Replacements in a minibinder against 8-oxo-dGTP diphosphatase

The surface this binder covered on its target, an 8-oxo-dGTP diphosphatase from Bdellovibrionota, was a patch of largely hydrophobic strands bordered by charged side chains and both ends of the chain. The binder, 66 residues long, laid two helices across it. All structures and outcomes here were computed, so they are plausible predictions that no experiment has verified.

Target sequence: MSVKFVSVVIPLKKQDLSWKAWVQLRREDGPLDGQYEFPGGKIESGETSFQAAARELKEEVAVEYAEEQFSLFQITRHDYSDRKVCLHFHLLEVKDEQSGWSRGQWCDLGDIPKHMLEANRPIVEKLKDYLEQEPNLGEWK

Starting binder: MTVNENVIRYLKVLIEDMKKGDYTVDELIQMGNLALNVVMRYRDYVDRKEVKKYLKKIEKLIKKAA

Predicted complex (target, then binder):
């Protein structure tokens, strides 16, 4: 079983002194149906993980950001029963009001649904810790 | 955490994953290319001597599998 390299984006906005993340309800014919996830998809041949992040966000969420606006956060390996994935998580701070943002919702980080994809659940806890230490999300500096 | 510290942590995690051994040569090459892109993106903010050490480890892992 080959490993799929996946780029994942965690869109974040600060609202009322707290952070919200964008999540989507996954629909598939398979065991992961009905779980919440962050937008993302396969890194295509010749793409960087940042390029894939921008492309997938446009395709799934209907918003456009330059690849330079994404920060690499963490990679994880996760083996589901029917697939193996290597996930590259990126952060995107949303400060503007683009008209897209479709097929999902903004959720307070403290309220992220328990039905989040298994691979994504530990990332939420690490993100909370990171944001407590780094209140300005910007680029790594 | 500094940019350098974040990049080094990323490379360490990647190397440990590469060592677990169920990747094909083509998959290892892709992992190497993704790592190189991260390093080049943050090149002005990292300790290049330290980063080069980890890139060499990645290269050796790919060669060993080939």
């Amino acid at each position: 079983m080959s490993v799929k390299f996946v780029s994942v984006v965690i869109p974040l906005k600060k609202q009322d002194l707290s952070w919200k993340a964008w999540v989507q309800l996954r629909r598939e014919d398979g065991p992961l149906d009905g779980q919440y996830e962050f937008p993302g998809g396969k890194i295509e041949s010749g793409e960087t993980s940042f390029q894939a992040a921008a492309r997938e966000l446009k395709e799934e969420v209907a918003v456009e950001y330059a690849e330079e606006q994404f920060s690499l956060f963490q990679i994880t390996r996760h083996d589901y029963s029917d697939r193996k994935v290597c996930l590259h998580f990126h952060l995107l701070e949303v400060k503007d009001e683009q008209s897209g943002w479709s097929r999902g919702q903004w959720c307070d980080l403290g309220d992220i649904p328990k039905h989040m994809l298994e691979a994504n659940r530990p990332i939420v806890e690490k993100l909370k810790d990171y944001l407590e230490q780094e209140p300005n999300l910007g680029e790594w500096k | 955490m500094t940019v350098n510290e974040n990049v080094i942590r990323y490379l360490k995690v990647l190397i440990e994953d590469m060592k677990k051994g169920d990747y094909t040569v083509d998959e290892l090459i892709q992992m190497g290319n993704l790592a190189l892109n991260v390093v080049m993106r943050y090149r002005d903010y990292v300790d290049r001597k330290e980063v080069k050490k980890y890139l060499k480890k990645i290269e050796k892992l790919i060669k060993k599998a080939a």

Each design was compared with the template, meaning the best binder up to that point.

The D22Y variant was predicted to bind the target worse. In the loop between the binder's helices, D22 had formed salt bridges with target R77 and K84, whereas tyrosine only rested against R77. The charge pairs were presumably worth more than relief from the nearby acid, target D79.

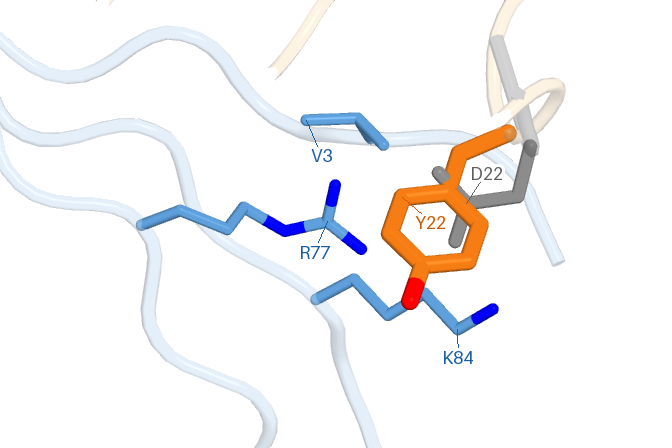
D22Y beside target V3, R77 and K84, with the old side chain gray, the new one orange and target residues blue. In every panel, a dashed line is a polar contact in that particular model; the text goes by what most predictions agree on, which may be fewer bonds.

The M31P variant bound better in the model and became the template. Both side chains lay against target F5 from helix 2. Elsewhere, binder Y10 gained a hydrogen bond to target H88, binder Q30 gained one to the target I43 backbone, and binder L34 reached F5, while binder Y23 and E27 each lost a hydrogen bond. Proline usually strains a helix, but here it may have reseated its neighbors favorably.

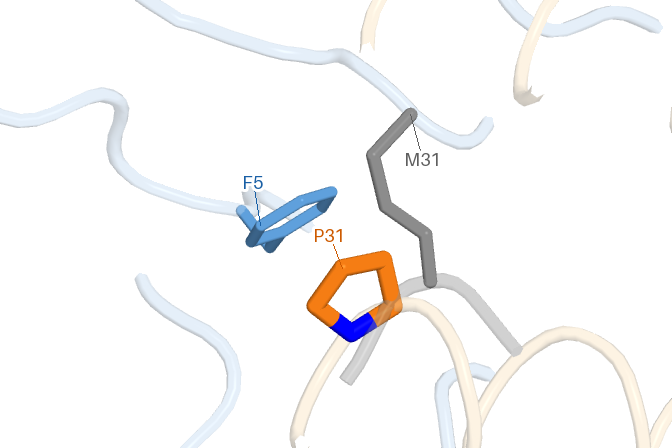
M31P next to target F5.

N37E, compared with the template, produced much looser predicted binding. This helix 2 position touched target T48 either way, but binder Y10 stopped packing against target H88 and binder Y42 lost its hydrogen bond to the target L72 backbone. A longer, charged side chain may have unsettled the fit.

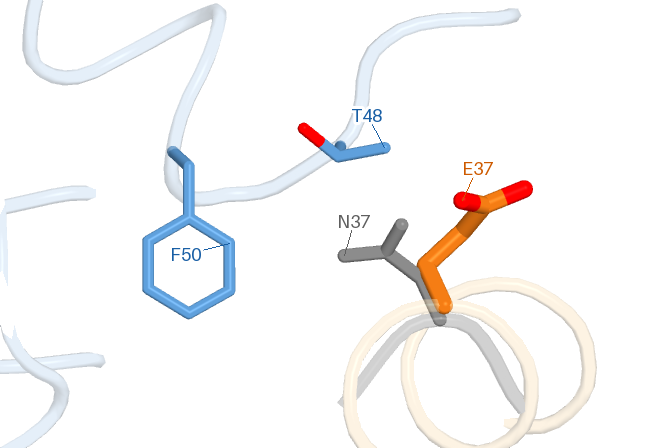
N37E with target T48 and F50.

Where L14M, K20R, L34M and Y45F were made together, predicted affinity slipped. Binder M14 added target F5 to its contact with I75, while binder M34 kept target F5 and I43 but lost T48. Binder R20 brought positive charge near target R77 and K84, and position 45 went from grazing target K141 to grazing W140. No single replacement could be blamed.

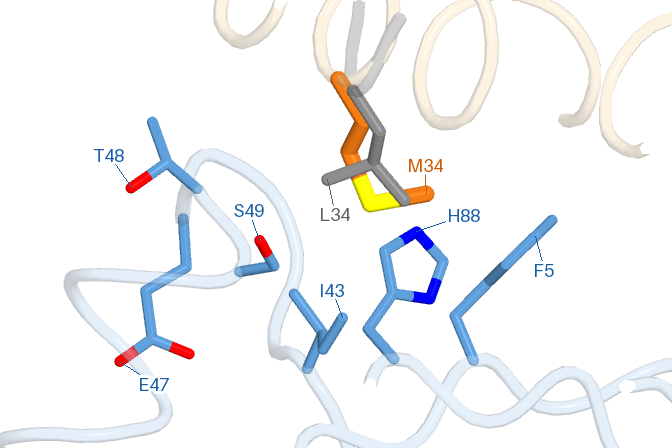
L34M among target F5, I43, T48 and H88.

The R41Q variant was predicted to bind far worse. From helix 2, arginine had lain against target F50 and E68 and hydrogen-bonded to the backbones of E67, E68 and F70. Glutamine bonded to target Q51 and E67 instead, the binder shifted, and its Y10 left target I75 and H88. Arginine's reach and multiple donors probably anchored that edge.

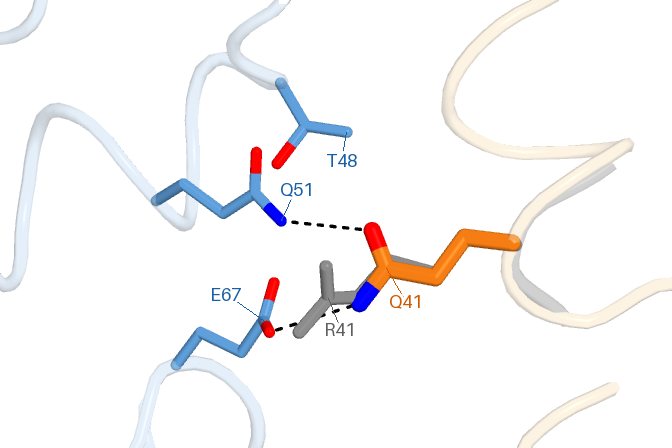
R41Q with target T48, Q51 and E67, the old binder laid onto the new pose.

The Y42F variant also bound far worse in the model. Removing this helix 2 hydroxyl removed a hydrogen bond to the target L72 backbone, and the ring traded target F50 for E68 while keeping W140. The binder moved, losing contacts at its D22, N37 and V38, which suggested that the hydroxyl had helped hold this arrangement.

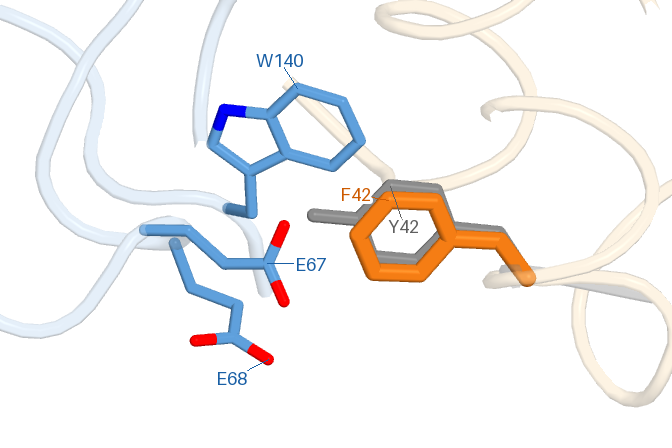
Y42F with target E67, E68 and W140, the old binder laid onto the new pose.

K20W produced much looser predicted binding than the template. The helix 1 lysine had only brushed target R77, and tryptophan found no lasting partner. Binder D22 lost its salt bridge with target K84, but the contacts hardly explained so large a drop.

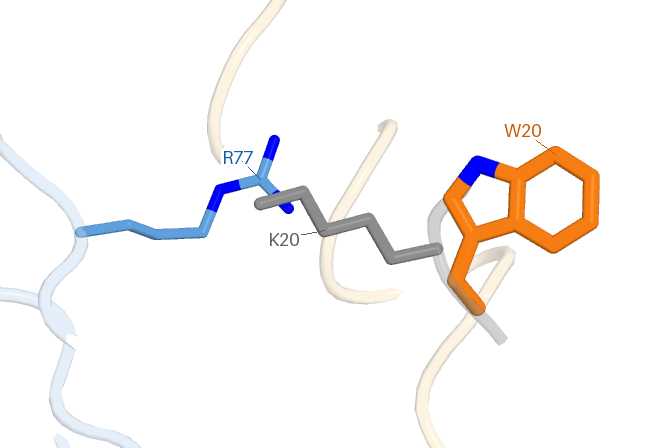
K20W near target R77.

Where R9K was made in helix 1, computed affinity fell. Both side chains put a positive charge near target K126, and the contacts offered no explanation.

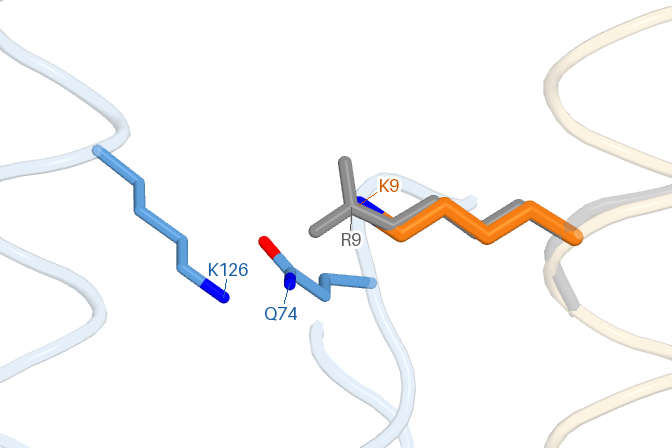
R9K near target Q74 and K126.

The variant carrying R9K, V13M, K20R and Q30E was predicted to bind far worse. Binder K9 and R20 sat near like charges, target K126 and R77, and binder M13 spread from target I75 to T76 and R77. Binder E30 left target F5 and moved its backbone hydrogen bond from I43 to G46. Binder Y10 and L14 lost contacts too, so weaker central packing may have added to the cost of R9K.

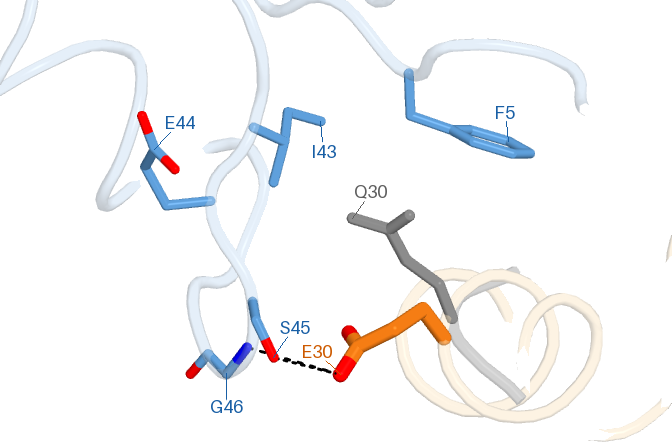
Q30E with target F5, I43 and G46.

The variant with V3A, R9F, D22Y and Y23L bound far worse in the model. Binder A3 kept target W140 and added K141, but binder F9 only skimmed target I75. In the binder's loop, Y22 lost both salt bridges, and L23 gave up target V3 and F5 for a glancing touch on S2. The loop's lost grip was a plausible cause, though it was not isolated.

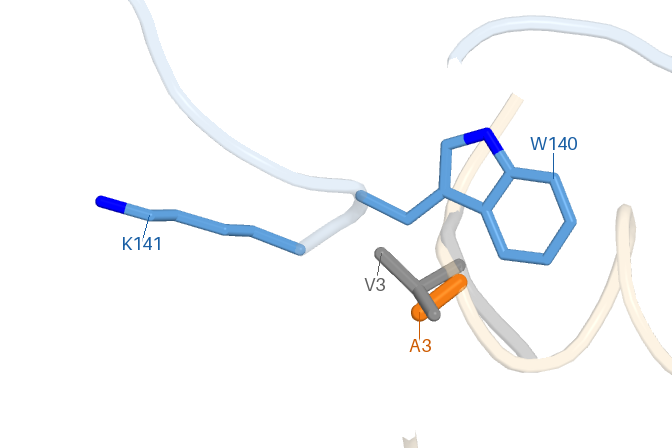
V3A with target W140 and K141, the old binder laid onto the new pose.

R9T produced looser predicted binding than the template. Threonine removed the like charge near target K126 but made no steady contact. Since lysine had also done worse, charge alone did not explain the preference for arginine.

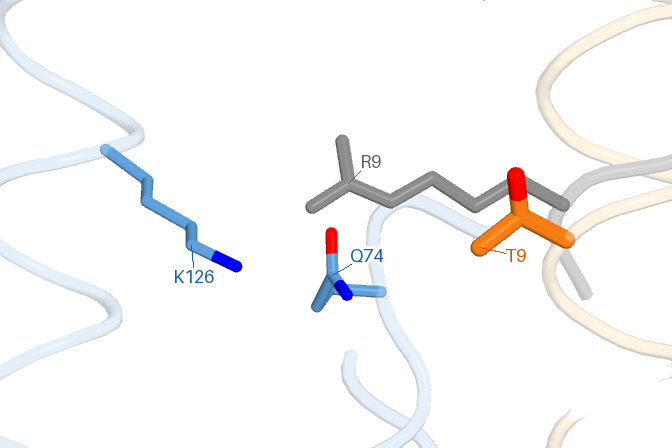
R9T near target Q74 and K126.

Where Q30F was made, predicted affinity climbed, and this design became the template. The helix 2 glutamine had touched target F5 and hydrogen-bonded to the I43 backbone, whereas phenylalanine packed against both residues. Covering two hydrophobic side chains with a ring apparently outweighed the lost bond.

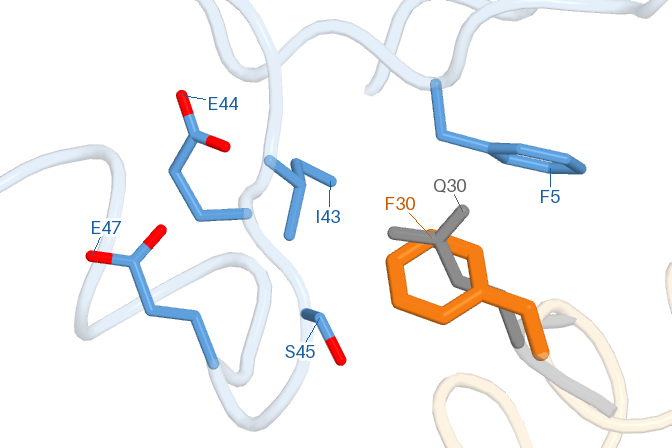
Q30F with target F5 and I43.

The variant combining R9E, E27D, R41Q and Y45P was predicted to bind far worse. The model could not place it reliably, so there were no new contacts to read. In the template, binder E27 had hydrogen-bonded to target S2, R41 had held three backbone groups, and R9 and Y45 had been marginal. R41Q had already been costly alone, but the others could have contributed.

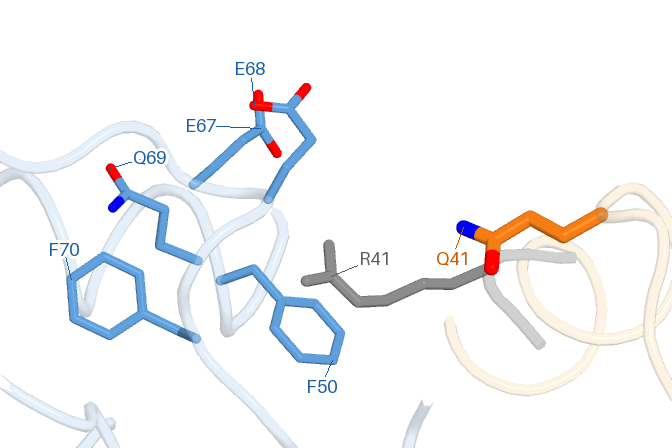
R41Q with target F50, E67, E68 and F70, the variant laid onto the earlier design's pose.

The N6R variant bound worse in the model. In helix 1, asparagine had touched target W140 and hydrogen-bonded to the L72 backbone. Arginine reached target E68 and the F70 backbone instead, and the binder shifted, taking its Y10 from target I75 and H88 to F50. The site seemed to suit a shorter polar side chain.

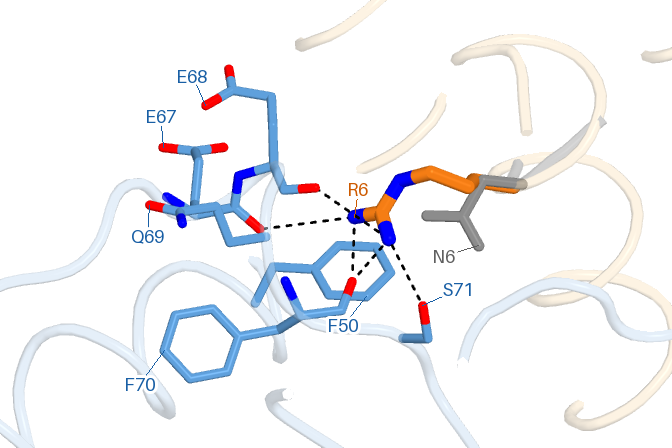
N6R with target F50, E68 and F70, the old binder laid onto the new pose.

R41E produced looser predicted binding than the template. Glutamate gave up arginine's backbone bonds, bonded to target Q51 and sat near the acidic E67 and E68, and the binder moved again. Neutral glutamine had also hurt, so losing arginine's bonds was a likelier common cause than repulsion.

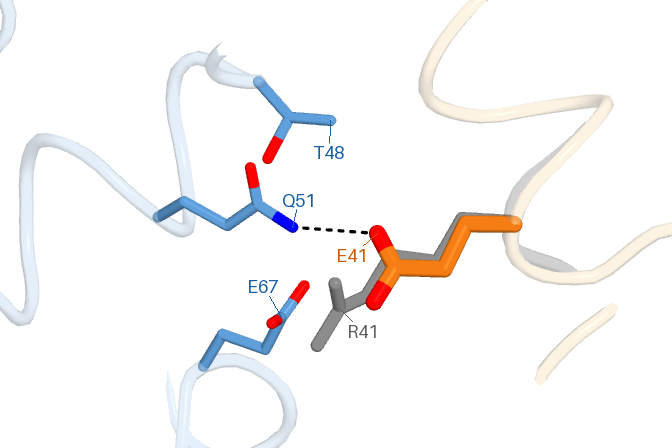
R41E with target T48, Q51 and E67, the old binder laid onto the new pose.

Where M1E, D17A, Y23F and Y42F were made together, predicted affinity rose, giving a new template in a shifted pose. Binder residue 1, previously unattached, formed a backbone-to-backbone hydrogen bond with target K141. Binder A17 exchanged a salt bridge with target R77 for packing on I75, and binder F23 added target R77 and C86 to V3 and F5. Binder F42 lost target F50 and the L72 bond and lay against E67, E68 and W140, while binder R9 now bonded to the L72 backbone. Y42F alone had been very costly on an earlier template, so its effect probably depended on context, and no one replacement could take the credit.

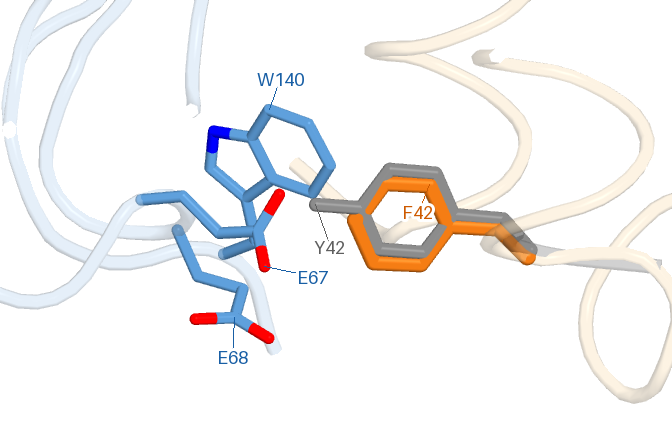
Y42F with target E67, E68 and W140, the old binder laid onto the new pose.

The E27I variant was predicted to bind far worse, with no reliable placement on the target. The helix 2 glutamate had touched target V3 and formed a salt bridge with R77. Isoleucine could not pair with that charge, which may have mattered especially with binder D17 gone.

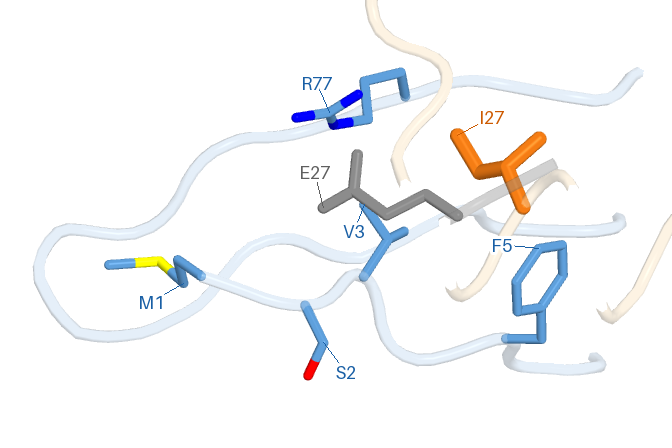
E27I with target S2, V3, F5 and R77.

The best design overall carried M1E, D17A, Y23F, Q30F, M31P and Y42F. It was predicted to bind far better than the starting binder, with a confidently modelled interface.

Final binder: ETVNENVIRYLKVLIEAMKKGDFTVDELIFPGNLALNVVMRFRDYVDRKEVKKYLKKIEKLIKKAA

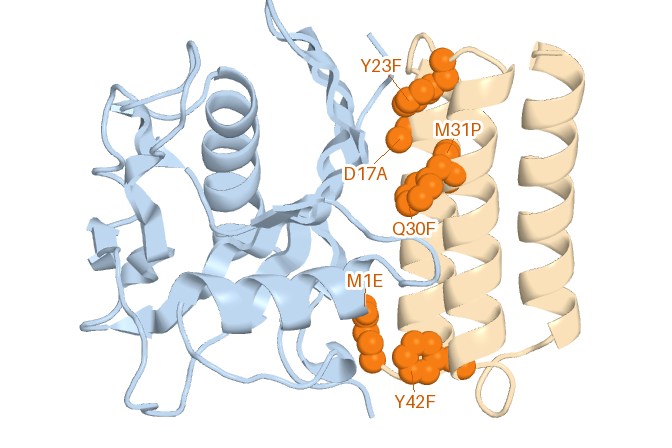
The final complex, with the target pale blue, the binder pale orange and side chains that differ from the start as orange spheres.

For this target, the predictions favored hydrophobic cover over F5 and I43, supplied by binder F23, F30, P31 and L34, and over L72 and I75, supplied by binder Y10, V13, L14 and A17. Binder V3, N6 and F42 covered target W140. Around the rim, they favored arginine at binder 41 facing target E67 and E68, glutamate at 27 facing target R77, arginine at 9, asparagine at 6 and 37, and aspartate at 22, although its salt bridges were absent from the final pose. They disfavored aromatic replacements at binder 20 and 22, acids at 37 and 41, stripping the charge from 27, and removing the hydroxyl at 42 on its own.